Researcher: The surface this binder covers is formed by neighbouring helices of a DUF4142 domain-containing protein from Acidovorax sp. Leaf160.

The target sequence is: MLAAAPAWSQKPLTRALTPQESHFLDTAARNGLAEIAAARLAQGKARTTEVRAFAQQMADDHAVVNRELASLATARSHALPRTPDAAQQAQIERMAPLAPEAFERQYVEVLGVQAHRASVALFEQVERSTQDRDIQEFAARTLLNLRRHLELSQSLHQALSGKHGG

The starting 77-residue minibinder is: MREFSEEDRKFAERLIELYRKLGAERMKEFLKENFSREELKEIRNIYMLYYLKQGSEKAGDDEFEAFEVIKEAVREA

Here is the predicted structure of the unmutated complex.
Amino acid sequence: MLAAAPAWSQKPLTRALTPQESHFLDTAARNGLAEIAAARLAQGKARTTEVRAFAQQMADDHAVVNRELASLATARSHALPRTPDAAQQAQIERMAPLAPEAFERQYVEVLGVQAHRASVALFEQVERSTQDRDIQEFAARTLLNLRRHLELSQSLHQALSGKHGG
Amino acid sequence: MREFSEEDRKFAERLIELYRKLGAERMKEFLKENFSREELKEIRNIYMLYYLKQGSEKAGDDEFEAFEVIKEAVREA
């Protein structure tokens, strides 16, 4: 089988993903799904107006990111995960029975601060290393919002800690 | 806690206008001179809620930079 190359051989629109690029797409997708799932839980459980507003923004923004991930993956014949991983699911499950105040602190600390630090690092690494221009541009654009998410979550975490606590 | 009111929205909009008029350094000094640390913490929380309610597509760079300035004023007050 030596099938003839398509007539478009001089226009390499997509190429095979490297292991690092595949890892990026899968991890970013799982991270976004975890953020969306936790945000929807927070919209129902949180009593603090700021936490509910933050959760709404996380659900909306990460849905946009995951739609873009789906487009990048489809163009490269790569199937994305459709659920968070087991550790992310366990984190969300452990939050679900908490009383509202404890839930809010865990949500903002774990899915706000910790998860966004990890996502910023993930996107920075792929932006530096990928030779795929679409992935590079996507990572660069998304980093602007991920860094703002991290700043907002840190501020919200401080606000919840200062109200404290008891 | 308190509901986000029309008065809160108008106040946040004045903070954005202050940022555009004064820039970061002068706005920070104005806030520190005119509000206590406790008042600035409330202002930060109100402004953060305003920013979050705008959504990412509506809130621009000035809106986020004003938030950073308010946070600095809280730290320094």
């Amino acid at each position: 089988m030596l099938a003839a190359a398509p007539a478009w051989s001089q226009k390499p629109l997509t190429r095979a993903l490297t292991p690092q690029e595949s890892h990026f797409l899968d991890t970013a997708a799982r991270n976004g799904l975890a953020e969306i799932a936790a945000a929807r839980l927070a919209q129902g459980k949180a009593r603090t107006t700021e936490v509910r507003a933050f959760a709404q923004q996380m659900a909306d923004d990460h849905a946009v990111v995951n739609r873009e991930l789906a487009s990048l993956a489809t163009a490269r014949s790569h199937a994305l995960p459709r659920t968070p991983d087991a550790a992310q699911q366990a984190q969300i499950e452990r939050m679900a029975p908490l009383a509202p105040e404890a839930f809010e602190r865990q949500y903002v600390e774990v899915l706000g601060v910790q998860a966004h630090r990890a996502s910023v690092a993930l996107f920075e690494q792929v932006e530096r290393s990928t030779q795929d221009r679409d992935i590079q541009e996507f990572a660069a654009r998304t980093l602007l919002n991920l860094r703002r998410h991290l700043e907002l979550s840190q501020s919200l975490h401080q606000a919840l800690s200062g109200k404290h606590g008891g | 806690m308190r509901e986000f009111s029309e008065e809160d929205r108008k106040f946040a909009e004045r903070l954005i206008e202050l940022y555009r008029k004064l820039g970061a350094e002068r706005m920070k000094e104005f806030l520190k001179e005119n509000f206590s640390r406790e008042e600035l913490k409330e202002i930060r929380n109100i402004y953060m809620l305003y920013y979050l309610k705008q959504g990412s597509e509506k809130a621009g760079d000035d809106e986020f930079e004003a938030f950073e300035v308010i946070k600095e004023a809280v730290r320094e007050a």

What does that surface offer?

Modeller: Target A53, F54, L152 and L156 form a nonpolar patch, bordered by charged and polar residues such as E50, Q57, D61, R148, E151 and S155. The binder meets it with its third and fourth helices and the loop between them. Every structure and binding effect here is predicted by computation, not measured.

Researcher: Take the binder swap S56A, in that loop.

Modeller: It is predicted to weaken binding. Binder S56 hydrogen-bonds to target Q57 and D61, and alanine lacks the hydroxyl for that. The mutant has no reliable docked position, so those bonds may help locate the binder. The starting design remains the running best.

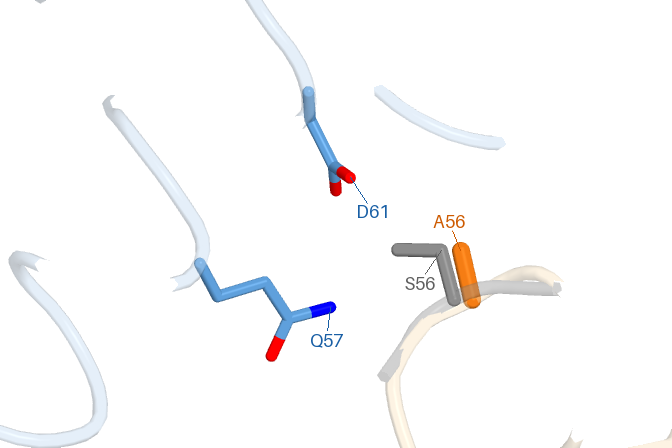
S56A beside target Q57 and D61, with the old side chain gray, the new one orange and target residues blue. Here and below, any dashes link polar atoms that lie close in one sampled model; some don't hold up in repeat predictions, and the text doesn't count them.

Researcher: What about M48K in helix 3, with A59G in the loop?

Modeller: The modelled interaction gets weaker, and the placement becomes uncertain. Binder M48 rests against target S155 and L156, where lysine would bring a charge to a partly greasy spot. Binder A59 has no lasting contact, but glycine could loosen the loop. Either could be responsible, and both are dropped.

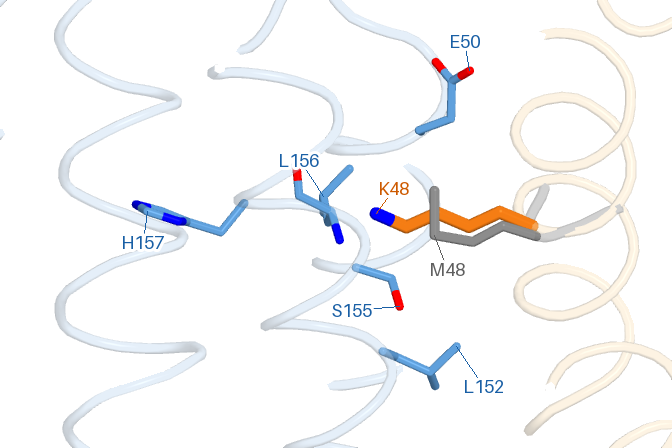
M48K laid onto the earlier pose, near target L152, S155 and L156.

Researcher: And E57A in the loop, with V74I in helix 4?

Modeller: Together they are predicted to stabilize the complex, and this mutant becomes the running best. The contacts don't explain why. Neither position steadily touches the target before or after, and binder F67 and K71 even lose their contacts with target S155.

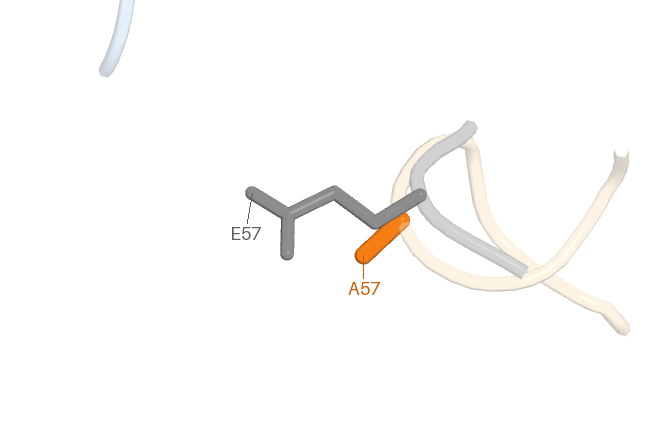
E57A, with no target residue close enough to be drawn.

Researcher: How do E3F, near the N-terminus, and L52D, in helix 3, fare?

Modeller: They are predicted to destabilize the complex severely, and are discarded. Binder L52 nestles among target A53, F54, Q57 and L152, whereas binder E3 has no regular partner. No dependable arrangement emerges for the mutant. Burying aspartate's charge in a largely nonpolar site is the likelier cause, though the swaps aren't separated.

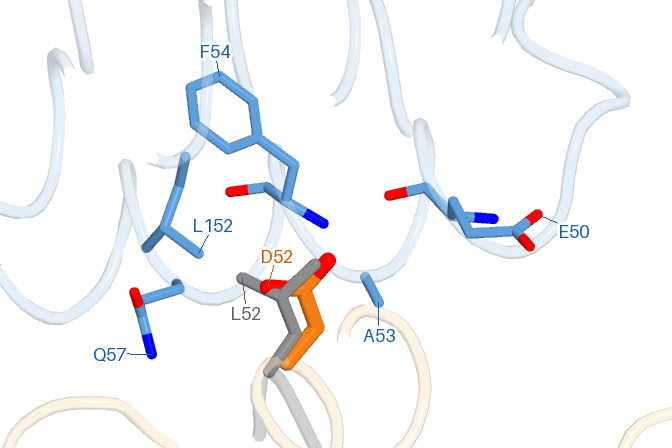
L52D laid onto the earlier pose, among target A53, F54, Q57 and L152.

Researcher: What do N45Q and L49Q do in helix 3?

Modeller: Predicted binding is about unchanged, so the running best stays. Binder N45 only grazes target E50 and A159, while the longer glutamine lies against A159. Binder Q49 gives up leucine's contact with target T49 but keeps E50, adding a hydrogen bond. Elsewhere, binder K53 gains a salt bridge to target E50, while binder S56 loses its bond to target D61 and binder F67 leaves target L152. The gains and losses may cancel.

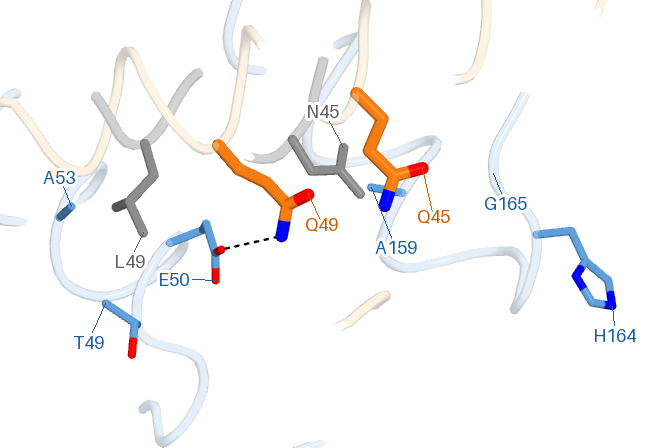
L49Q and N45Q near target T49, E50 and A159.

Researcher: And R44I, in the same helix?

Modeller: That swap is predicted to weaken binding and isn't kept. Binder R44 brushes target Q158 and A159, while isoleucine just skims S155. Binder F67 regains target S155, but binder L52 loses target L152. A long polar side chain may suit this edge better, or the disturbed nonpolar packing may be the cost.

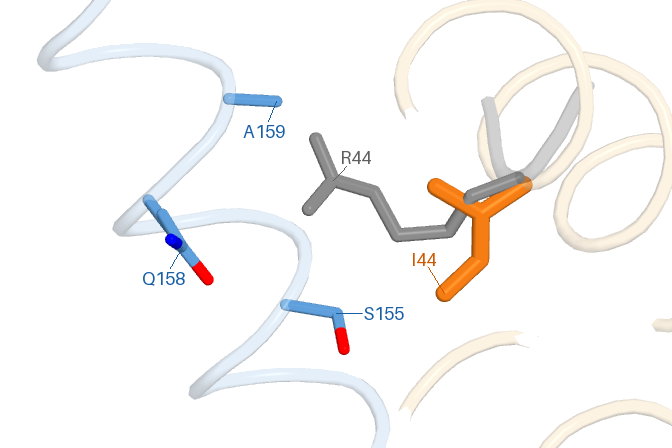
R44I near target S155, Q158 and A159.

Researcher: What happens with Y51W in helix 3 and F64E in helix 4?

Modeller: The modelled interaction gets much weaker, so neither is adopted. Binder Y51 and F64 both lean on target L152, and F64 also lies along R148 and E151. The mutant can't be placed with confidence. Tryptophan may be too bulky, and glutamate replaces a ring with a negative charge near target E151, but the blame can't be divided.

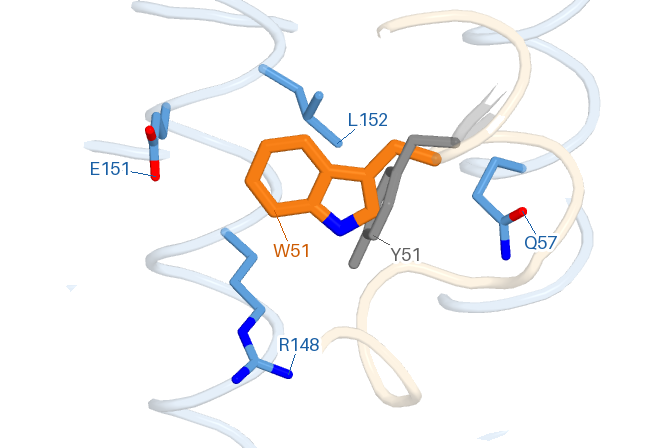
Y51W near target Q57, R148, E151 and L152.

Researcher: How about K53L with Q54K, late in helix 3?

Modeller: This pair is predicted to strengthen binding greatly, and both enter the running best. Binder K53 has no steady contact, whereas leucine there settles against target A53, extending the nonpolar interface. Binder position 54 stays clear of the target with either residue. The leucine is the more obvious explanation, but it isn't tested alone.

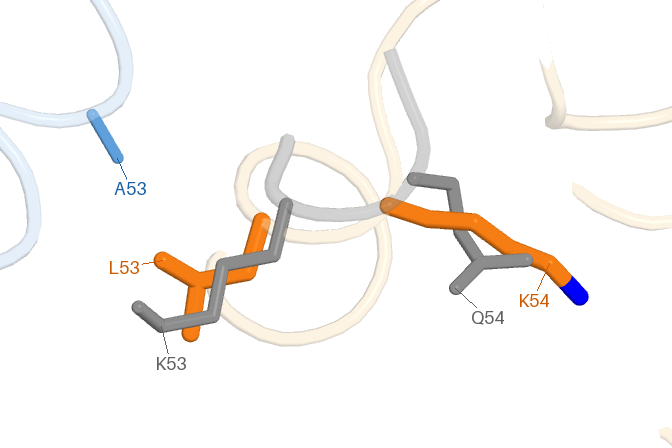
K53L and Q54K, with target A53.

Researcher: What of L52H together with E68L, in helix 4?

Modeller: A large destabilization of the complex is predicted, and the running best stands. Yet the contacts look fine. Binder H52 still touches target A53, F54 and L152, and hydrogen-bonds to Q57. Binder L68 lies against target E151, removing a like-charge pairing, and binder K71 bonds to target S155. Perhaps partly burying a polar histidine costs more than these contacts repay.

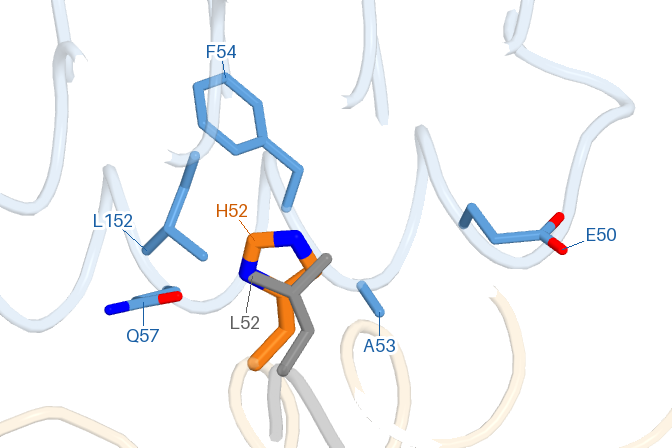
L52H among target A53, F54, Q57 and L152.

Researcher: And F67K alone, in helix 4?

Modeller: It is predicted to weaken binding sharply and is rejected. In the running best, binder F67 covers target L152 and S155. With lysine, no trustworthy binding position is found. Target E151 is nearby, but a possible charge pairing seems a poor substitute for a ring shielding that leucine.

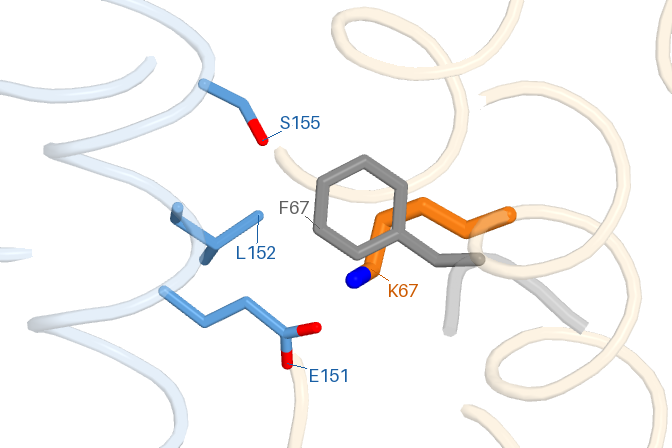
F67K beside target E151, L152 and S155.

Researcher: What does L49I do?

Modeller: The modelled interaction holds roughly steady, and the swap isn't carried forward. Binder I49 keeps target E50 but loses T49, which binder L53 now touches instead. Together with the earlier glutamine, this suggests a tolerant position.

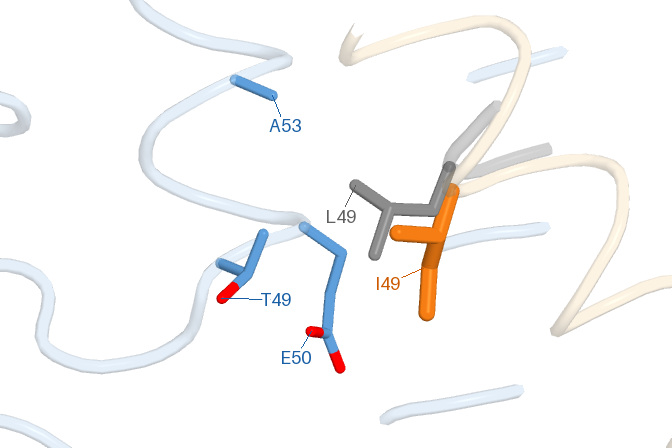
L49I near target T49, E50 and A53.

Researcher: Consider M1I, at the N-terminus, with S56R.

Modeller: Binding is predicted to weaken a great deal, so both are left behind. Binder M1 touches target T48, a contact isoleucine doesn't hold. Binder R56 reaches target N145 and forms a salt bridge with target D61, but serine's hydrogen bonds to target Q57 and D61 are gone. A compact hydroxyl may fit better than a long cation, although the terminal swap could contribute.

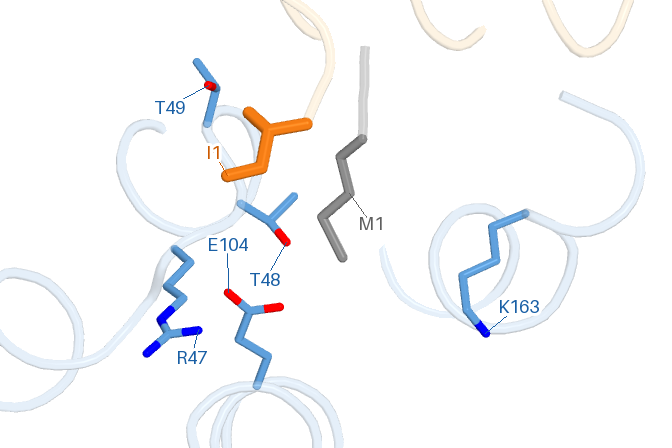
M1I near target T48, T49 and K163.

Researcher: And L52F combined with S56A?

Modeller: The pair is predicted to destabilize the complex heavily, leaving the running best as it is. The mutant's docking is uncertain. Phenylalanine may crowd the space that binder L52 fills among target A53, F54 and L152, while alanine again removes the loop's hydroxyl. S56A was already unfavorable alone, so phenylalanine's share is unclear.

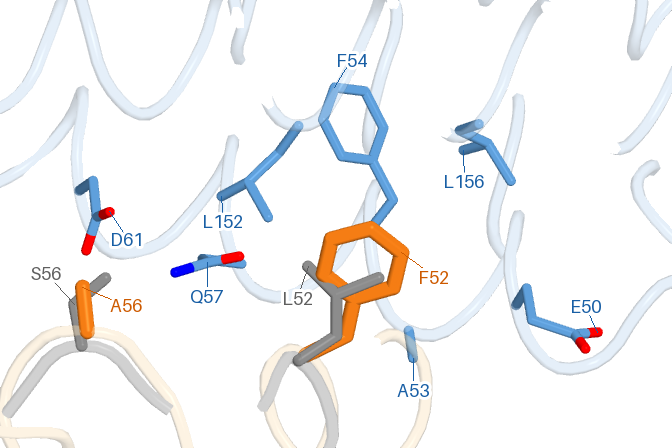
L52F and S56A near target A53, F54, Q57, D61 and L152.

Researcher: What about E68M by itself?

Modeller: The modelled interaction gets stronger, giving a new running best. Binder E68 sits close to target E151, negative beside negative. Methionine removes that repulsion and lies along the glutamate's side chain. Binder K71 also gains hydrogen bonds to target S155 and the backbone of target E151. Since leucine at 68 made a similar contact, this points toward histidine as the problem in L52H with E68L, without proving it.

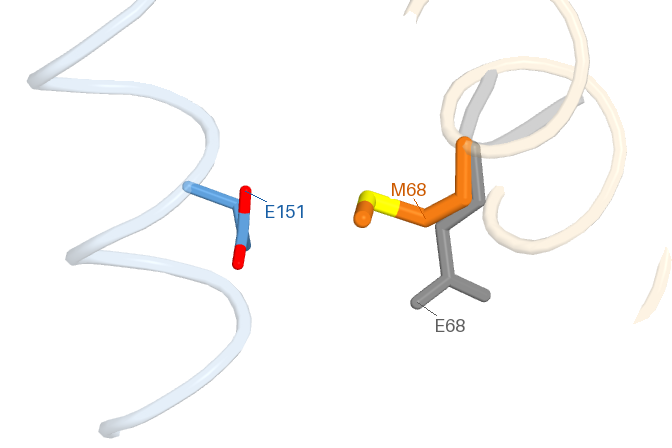
E68M beside target E151.

Researcher: And F64M, a turn earlier?

Modeller: It is predicted to weaken binding substantially and isn't retained. Binder M64 keeps target R148 and E151 but loses the phenylalanine's contact with L152. Being nonpolar seems insufficient here: the broad, rigid ring probably spans the site in a way methionine cannot.

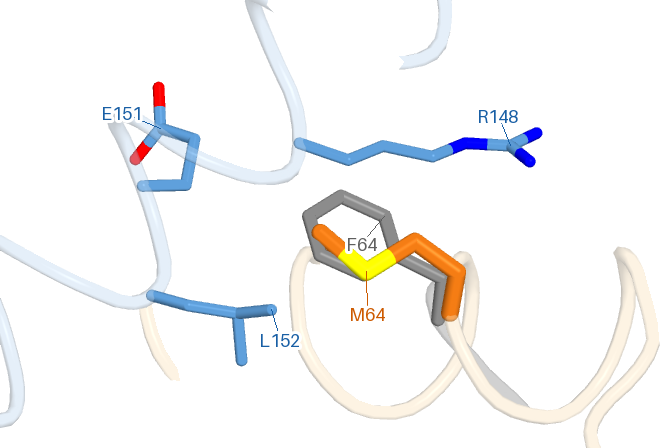
F64M near target R148, E151 and L152.

Researcher: How do L52S and L53P come out?

Modeller: They are predicted to destabilize the complex greatly, and neither is kept. Binder L52 and L53 both contact target A53, with L52 also reaching F54 and L152. Serine is too small and polar to fill that space, and proline tends to break helices. Either might explain why the mutant has no well-defined placement.

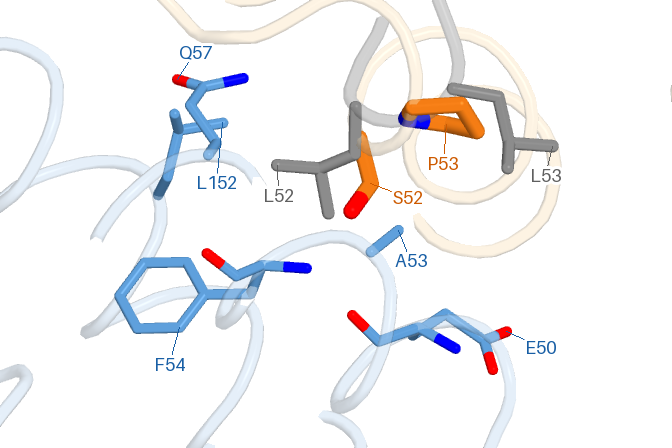
L52S and L53P laid onto the earlier pose, near target A53, F54 and L152.

Researcher: Which design is best overall?

Modeller: The one carrying E57A, V74I, K53L, Q54K and E68M. It is predicted to bind far more strongly than the start, with a confidently modelled interface.

Its sequence is: MREFSEEDRKFAERLIELYRKLGAERMKEFLKENFSREELKEIRNIYMLYYLLKGSAKAGDDEFEAFMVIKEAIREA

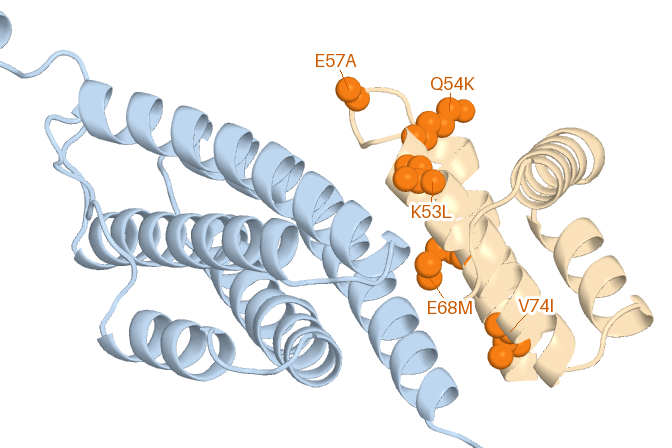
The whole final complex, with the target pale blue, the binder pale orange and side chains that differ from the start as orange spheres.

Researcher: So what does this target want from a binder?

Modeller: The predictions favor nonpolar cover centred on target L152, supplied by binder Y51, L52, F64 and F67, with binder M48 over target S155 and L156. Single swaps support phenylalanine at binder 64 and 67. Leucine looks best at binder 52 and promising at 53, against target A53, though that evidence comes from paired swaps.

Around the edge, they favor a small hydrogen-bonding serine at binder 56 for target Q57 and D61, and an uncharged side chain such as methionine at binder 68 beside target E151. Arginine is preferred to isoleucine at binder 44, and in the final model it bonds to target Q158. Salt bridges join binder D61 to target R148 and binder K71 to target E151, though neither is tested by a swap. Binder 49 appears forgiving.

The predictions argue against charged or polar residues over the nonpolar patch, an acid facing target E151, losing the loop's hydroxyl and, more tentatively, larger rings or a proline in helix 3. An added hydrogen bond or salt bridge doesn't by itself mean stronger predicted binding.